The target is a DUF1841 family protein from Gammaproteobacteria.

Target sequence: MSSADEHDDDTFTENTLVQAIENQLESGEPAFAQAVLNKLTLVGHDREESVQMMAMVLAHEVDAMLREDRPFDAENYERLLRALPTLPDEA

Starting binder sequence: SPEEESLRLLAAIVEQFKIQAGLDYRRMIAEGEDPGRIRRVHERQLALIRRLERLLAVGIEAARQ

Structure prediction before any mutation:
């Protein structure tokens, strides 16, 4: 029931999260975002695929924030990004 | 500091979500979507943004400990 509602009434799309990742890369903040992208492309993922995986990690942290009612955790975000291409369990 | 970085990142994410909410609103109007659906989606996006802003405020308060 709620997943059908999420698709119809979903708050933000994958594109929103992709754009947030692109903004991090463009601004250079956080610095580890570019390092992760470089690693992913070196191990064989193209840029679009890499940014999409990074967006999935961002979505996971945002969802965890909302679910757990806690502030953004940059250390956990970095850890999950550096684990790519292994995706978080609930991404 | 990790706390400062977390606050800057969340603030930047909130700003990006606000930008996208505005773009989505204008796109739905331009595409002729149902006005009731447009309002419902936009209000839900704004509600999520307000939740993120509250979490940012919590993080600011925690950093003052």
């Amino acid at each position: 029931m709620s997943s059908a509602d999420e698709h119809d009434d979903d708050t933000f799309t994958e594109n929103t999260l992709v754009q947030a990742i692109e903004n991090q890369l463009e601004s250079g903040e956080p610095a580890f975002a570019q390092a992760v992208l470089n690693k992913l492309t070196l191990v064989g993922h193209d840029r679009e695929e890499s940014v999409q995986m990074m967006a999935m990690v961002l979505a996971h942290e945002v969802d965890a924030m909302l679910r757990e009612d806690r502030p953004f955790d940059a250390e956990n975000y970095e850890r999950l990004l550096r684990a790519l291409p292994t995706l978080p369990d609930e991404a | 500091s990790p706390e400062e970085e977390s606050l800057r990142l969340l603030a930047a994410i909130v700003e990006q979500f606000k930008i996208q909410a505005g773009l989505d609103y204008r796109r739905m109007i331009a595409e002729g979507e149902d006005p009731g659906r447009i309002r419902r989606v936009h209000e839900r996006q704004l509600a999520l943004i307000r939740r993120l802003e509250r979490l940012l405020a919590v993080g600011i308060e925690a950093a003052r400990q």

Nothing here is measured at the bench: the structures and outcomes are all computed predictions.

What happens when the binder's Glu5, in its first helix, is changed to Ala? Predicted binding is essentially unchanged, so the starting design remains the baseline, the best design so far. Glu5 only grazes target Pro30, Phe32 and Ala74, and alanine makes no lasting contact. Elsewhere, gains and losses may offset each other: binder Leu9 reaches target Gln24 and Tyr77, for instance, while binder Pro2 leaves target Glu75.

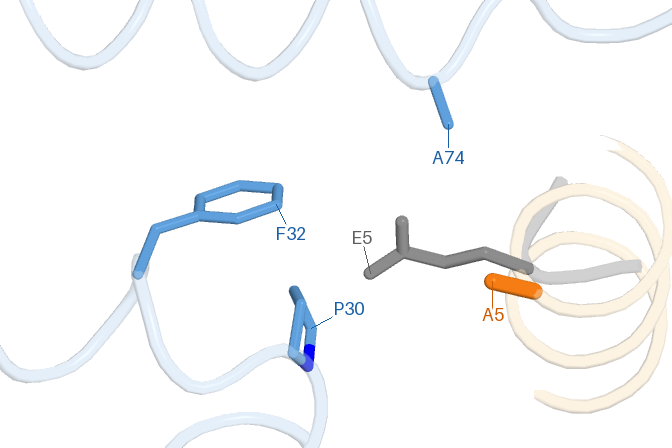
Binder Glu5 (gray) to Ala (orange), with target Pro30, Phe32 and Ala74 in blue. Only one of the repeated predictions is pictured each time, with dashes for its possible hydrogen bonds; some don't hold up in repeat predictions, and the text doesn't count them.

Does changing Arg44 to Lys, in the binder's second helix, matter? The variant ranks about level with the baseline and is set aside. Either side chain just brushes target Thr11, and both are positively charged, so the target probably sees little difference.

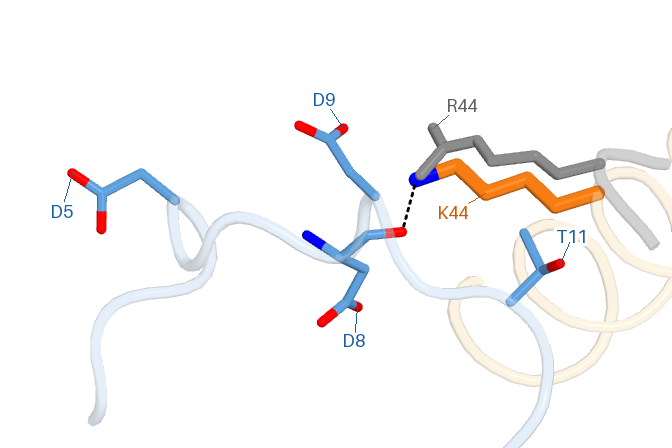
Binder Arg44 to Lys, with target Asp5, Asp8, Asp9 and Thr11.

What follows from shortening Leu48 to Val, a turn further along the same helix? The modelled interaction gets stronger, and this design becomes the baseline. Leucine lies against target Phe12 and Leu66, whereas valine lies against Thr11 and Phe12. Binder Leu55 also loses touch with target Leu66. The smaller hydrophobic side chain may fit more comfortably beside the phenylalanine ring, though the contacts alone do not establish why it helps.

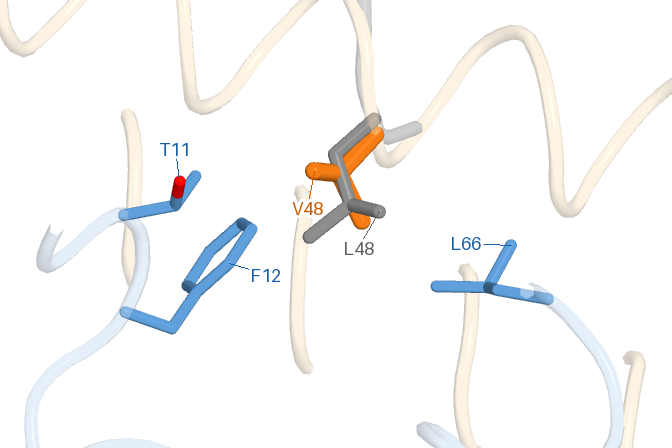
Binder Leu48 to Val, with target Thr11, Phe12 and Leu66.

With Val48 in place, how does the binder respond to changing Gln16 to Leu in its first helix? Predicted affinity decreases, and the edit is dropped. Glutamine rests against target Gln19 and Ala20; leucine keeps both neighbours and adds Thr16. Broader contact is therefore no guarantee of a better design. This partly polar patch may prefer an amide, which can form hydrogen bonds, to a hydrocarbon.

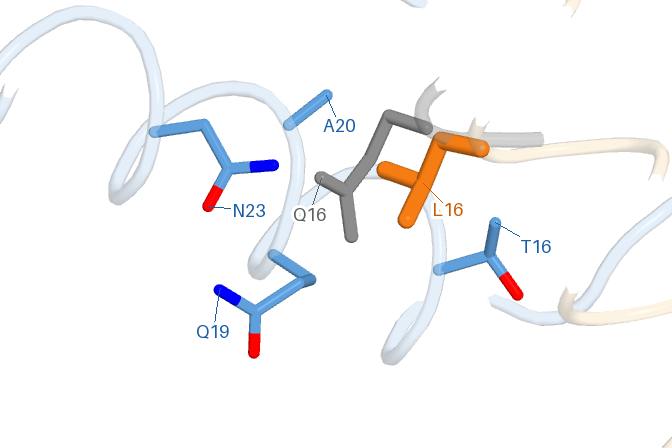
Binder Gln16 to Leu, with target Thr16, Gln19, Ala20 and Asn23.

And if the step is binder Gln16 to Trp? The design ranks far lower, so glutamine stays. Despite its size, tryptophan meets only the same target residues, Gln19 and Ala20. A plausible reading is that it gives up the amide, as leucine does, and also brings a rigid ring that is hard to accommodate against the target helix.

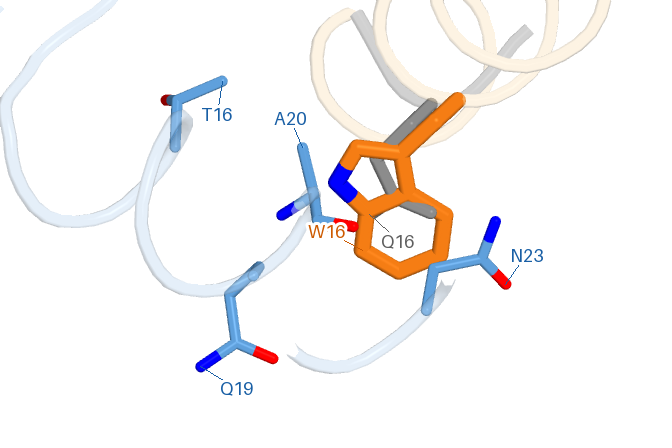
Binder Gln16 to Trp, with target Thr16, Gln19, Ala20 and Asn23.

What is the effect of Ala12 to His, a turn earlier in the binder's first helix? This edit is expected to reduce affinity and is not kept. Alanine's faint contact with target Asn23 gives way to a faint one with Glu29, so the larger, polar ring finds no firm partner. Binder Gln45 also loses its hydrogen bond to the backbone of target Thr11, which may reflect a shift in how the binder sits.

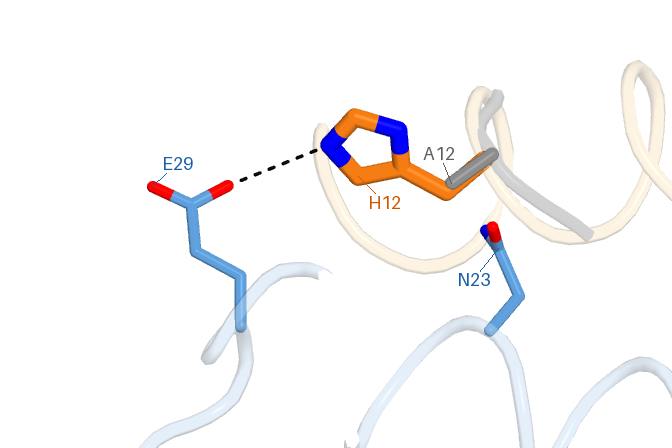
Binder Ala12 to His, with target Asn23 and Glu29.

How does trimming binder Gln16 to Ala compare with the baseline? Predicted binding is reduced, and the baseline stands. Alanine still touches target Ala20 but no longer reaches Gln19. Since small, medium and large hydrophobic replacements all fare worse, glutamine's combination of reach and polarity is probably what suits this site.

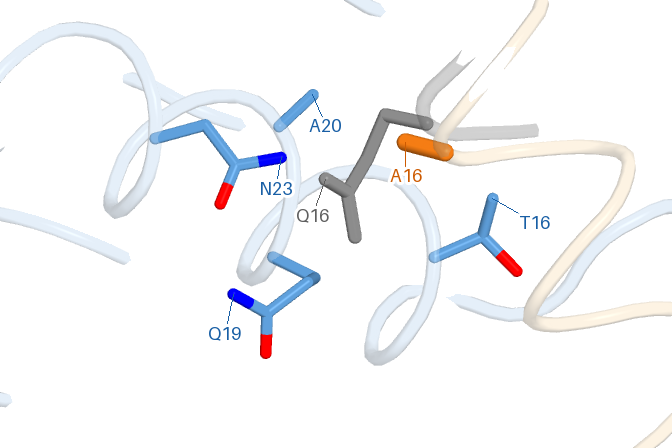
Binder Gln16 to Ala, with target Thr16, Gln19, Ala20 and Asn23.

What comes of changing Lys18 to Arg in the binder's first helix? The modelled interaction is about as strong as before, and lysine is retained. Neither side chain engages the target consistently, and the charge is conserved. A hydrogen bond appears between binder Gln16 and target Asn23, but without a clear benefit.

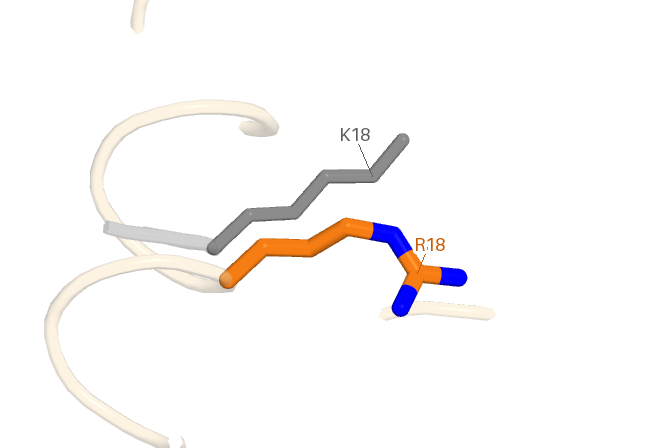
Binder Lys18 to Arg, with no target residue near enough to draw.

Suppose the step is Ser6 to Gly, near the start of that binder helix: what changes? Predicted affinity holds roughly steady, and the baseline keeps serine. Serine forms hydrogen bonds to the backbone of target Phe72 and Ala74 and sits against Phe72, while glycine only skims these residues. Either those bonds contribute little, or other changes compensate: binder Leu9 meets target Tyr77, and binder Gln16 bonds to target Asn23.

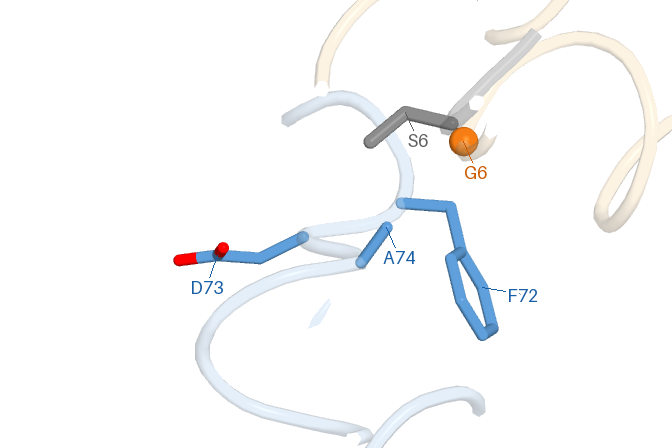
Binder Ser6 to Gly, with target Phe72, Asp73 and Ala74.

What about Ser6 to Phe at the same binder position? The modelled interaction gets much weaker, and the edit is discarded. Phenylalanine leans on target Ala74 but loses serine's hydrogen bonds and its contact with target Phe72, and binder Pro2 parts from target Glu75. New contacts from binder Leu9 and Gln16 do not rescue it. Because glycine loses the same hydrogen bonds without penalty, the ring's bulk so close to the target backbone is the likelier problem.

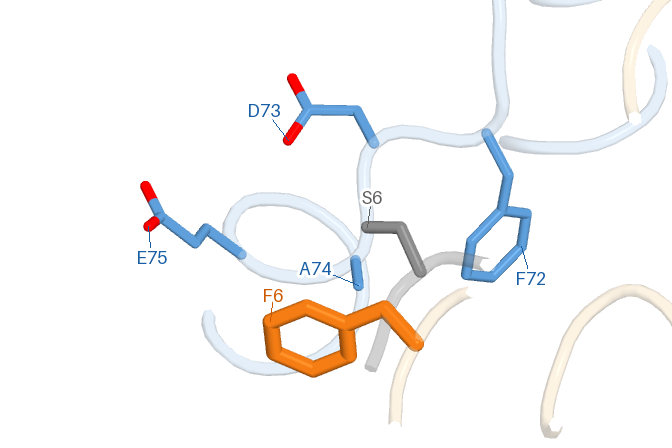
Binder Ser6 to Phe, with target Phe72, Asp73, Ala74 and Glu75.

Where does Leu7 to Ala, at the next binder position, leave the design? It ranks higher, and Ala7 joins Val48 in the baseline. Neither leucine nor alanine has a lasting contact with the target here, so the effect is presumably indirect. Further along the helix, binder Gln16 gains its hydrogen bond to target Asn23, and binder Gln20 and Ala21 settle against target Phe12. The helix may be seated better, although the contacts do not show how the edit would cause that.

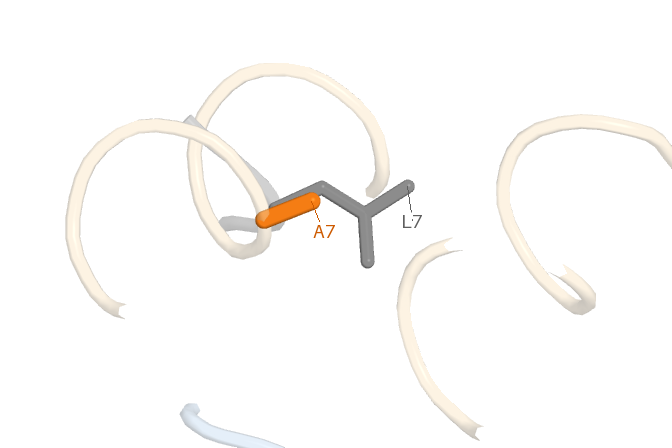
Binder Leu7 to Ala, with no target residue near enough to draw.

How does the binder fare with Arg54 to Lys in its second helix? Predicted binding is about the same, so arginine remains. Its salt bridge with target Asp69 dwindles to a glancing contact with lysine. Binder Leu52 and Leu55 also lose touch with target Met65 and Leu66, respectively. The bridge seems dispensable, at least while a positive charge stays nearby.

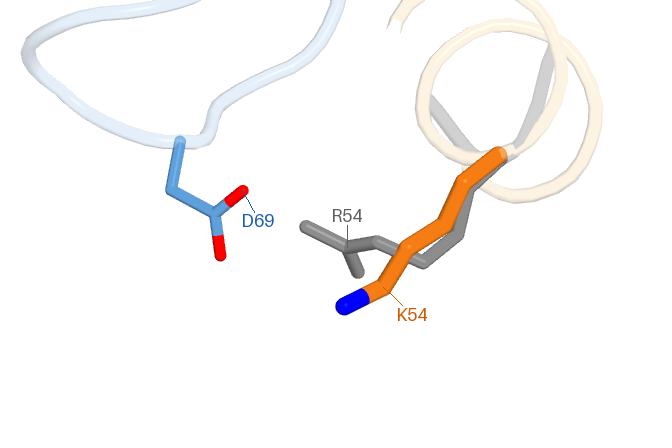
Binder Arg54 to Lys, with target Asp69.

What does Gly59 to Phe do, late in the binder's second helix? Predicted affinity decreases sharply, and glycine stays. Glycine scarcely reaches target Pro71, whereas phenylalanine presses against it. Some contacts appear elsewhere, including a salt bridge from binder Arg37 to target Asp9. However, binder Pro2 leaves target Glu75, binder Ser6 fits less closely against target Phe72, and binder Gln16 loses its bond to target Asn23. The ring may act as a wedge that disturbs the first helix's fit.

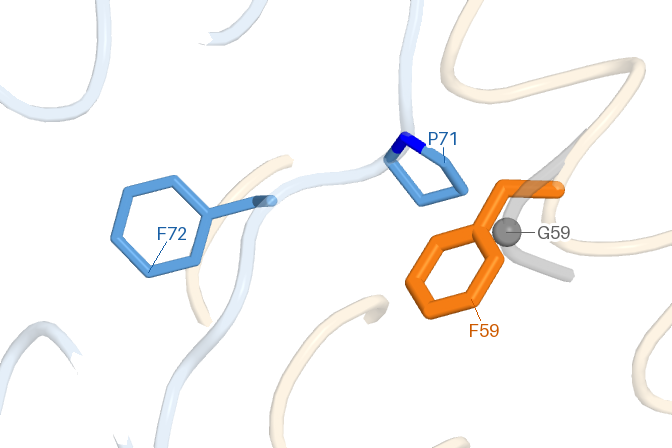
Binder Gly59 to Phe, with target Pro71 and Phe72.

What is the result of Leu52 to Tyr in that same binder helix? The modelled interaction gets weaker, leaving the baseline as it is. Leucine nestles against target Met65 and Leu66. Tyrosine keeps these and adds target Val62, but binder Arg51 loses its hydrogen bond to the backbone of target Leu66. This nonpolar patch probably accommodates leucine more easily than a longer ring with a polar tip.

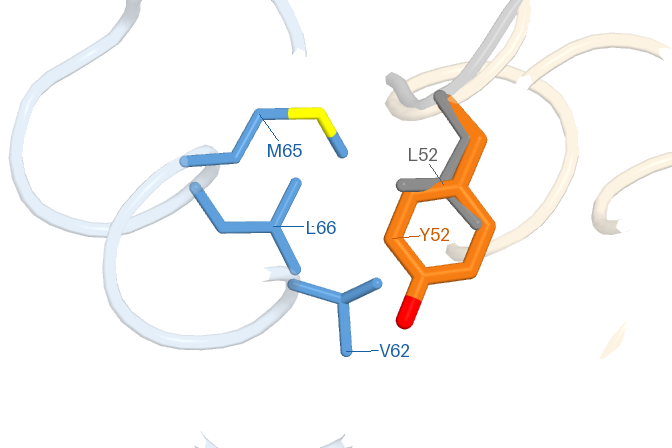
Binder Leu52 to Tyr, with target Val62, Met65 and Leu66.

Back in the binder's first helix, what happens with Glu5 to Leu? Predicted binding is improved, and Leu5 is carried forward. In this baseline glutamate rests on target Ala74, while leucine also reaches target Glu29 and Pro30. Elsewhere, binder Leu9, Gln16 and Gln20 gain target Tyr77, Thr16 and Asn15, respectively, although binder Gln16 leaves target Ala20, and binder Val48 and Ile49 leave target Phe12. Removing a negative charge near target Glu29 may help, but alanine does that too, with no benefit in the starting design. Leucine's greater hydrophobic reach is thus the more likely explanation.

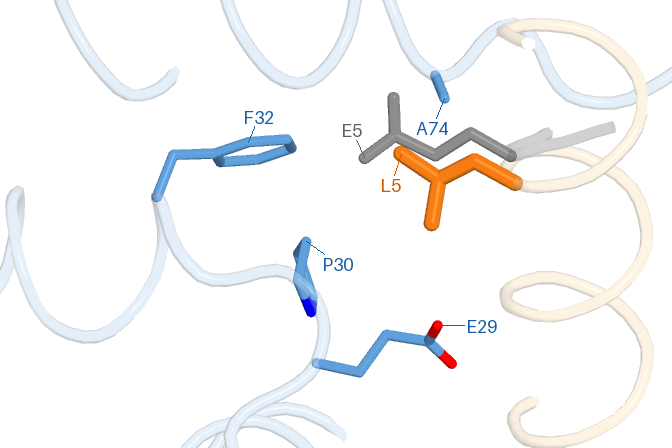
Binder Glu5 to Leu, with target Glu29, Pro30, Phe32 and Ala74.

With Leu5 beside it, what does binder Ser6 to Asn bring? Expected affinity is essentially unchanged, and the edit is not adopted. Asparagine, also compact and polar, reproduces serine's hydrogen bonds to the backbone of target Phe72 and Ala74 and its fit against Phe72. Binder Pro2, Leu5 and Leu9 lose target Glu75, Pro30 and Tyr77, respectively, at no evident cost.

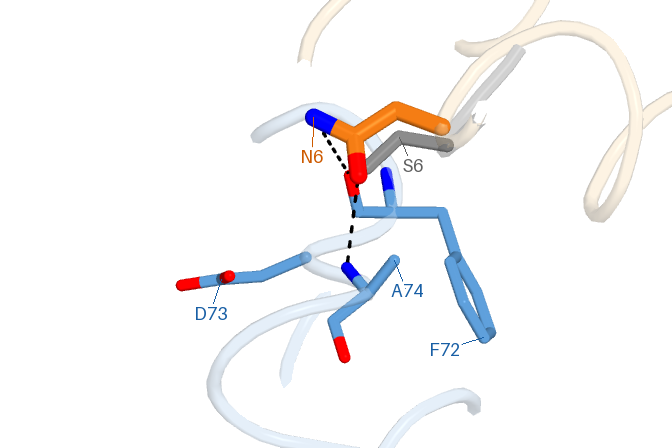
Binder Ser6 to Asn, with target Phe72, Asp73 and Ala74.

The best design in the series combines Leu48 to Val, Leu7 to Ala and Glu5 to Leu. It ranks far higher than the start, and its interface is predicted with confidence.

Final binder sequence: SPEELSARLLAAIVEQFKIQAGLDYRRMIAEGEDPGRIRRVHERQLAVIRRLERLLAVGIEAARQ

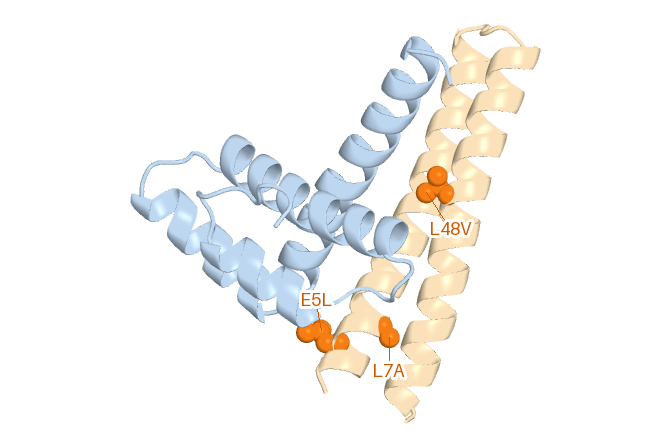
The final complex, with the target in pale blue, the binder in pale orange and the side chains that differ from the start as orange spheres.

Against this target, the predictions favor a hydrophobic face built from both binder helices. On the first, Leu5 covers target Pro30 and Ala74; binder Leu9, Leu10 and Ile13 gather around target Phe72; and binder Phe17, Gln20 and Ala21 meet target Phe12. On the second, Leu52 and Leu55 cover target Met65 and Leu66. Binder Arg8, Arg37, Arg44 and Arg54 pair with acidic target residues, though lysine does about as well at 44 and 54 in earlier baselines. Many of these positions are never varied, so their roles rest on modelled contacts alone.

Among the binder positions tested, the predictions favor leucine at 5 and 52, the smaller alanine at 7 and valine at 48, and glutamine at 16, where it can bond to target Asn23. Position 6 accepts serine, glycine or asparagine. The predictions disfavor hydrophobic replacements for Gln16 and the ring-bearing side chains tried at 6, 12, 16, 52 and 59, even where a ring touches more of the target.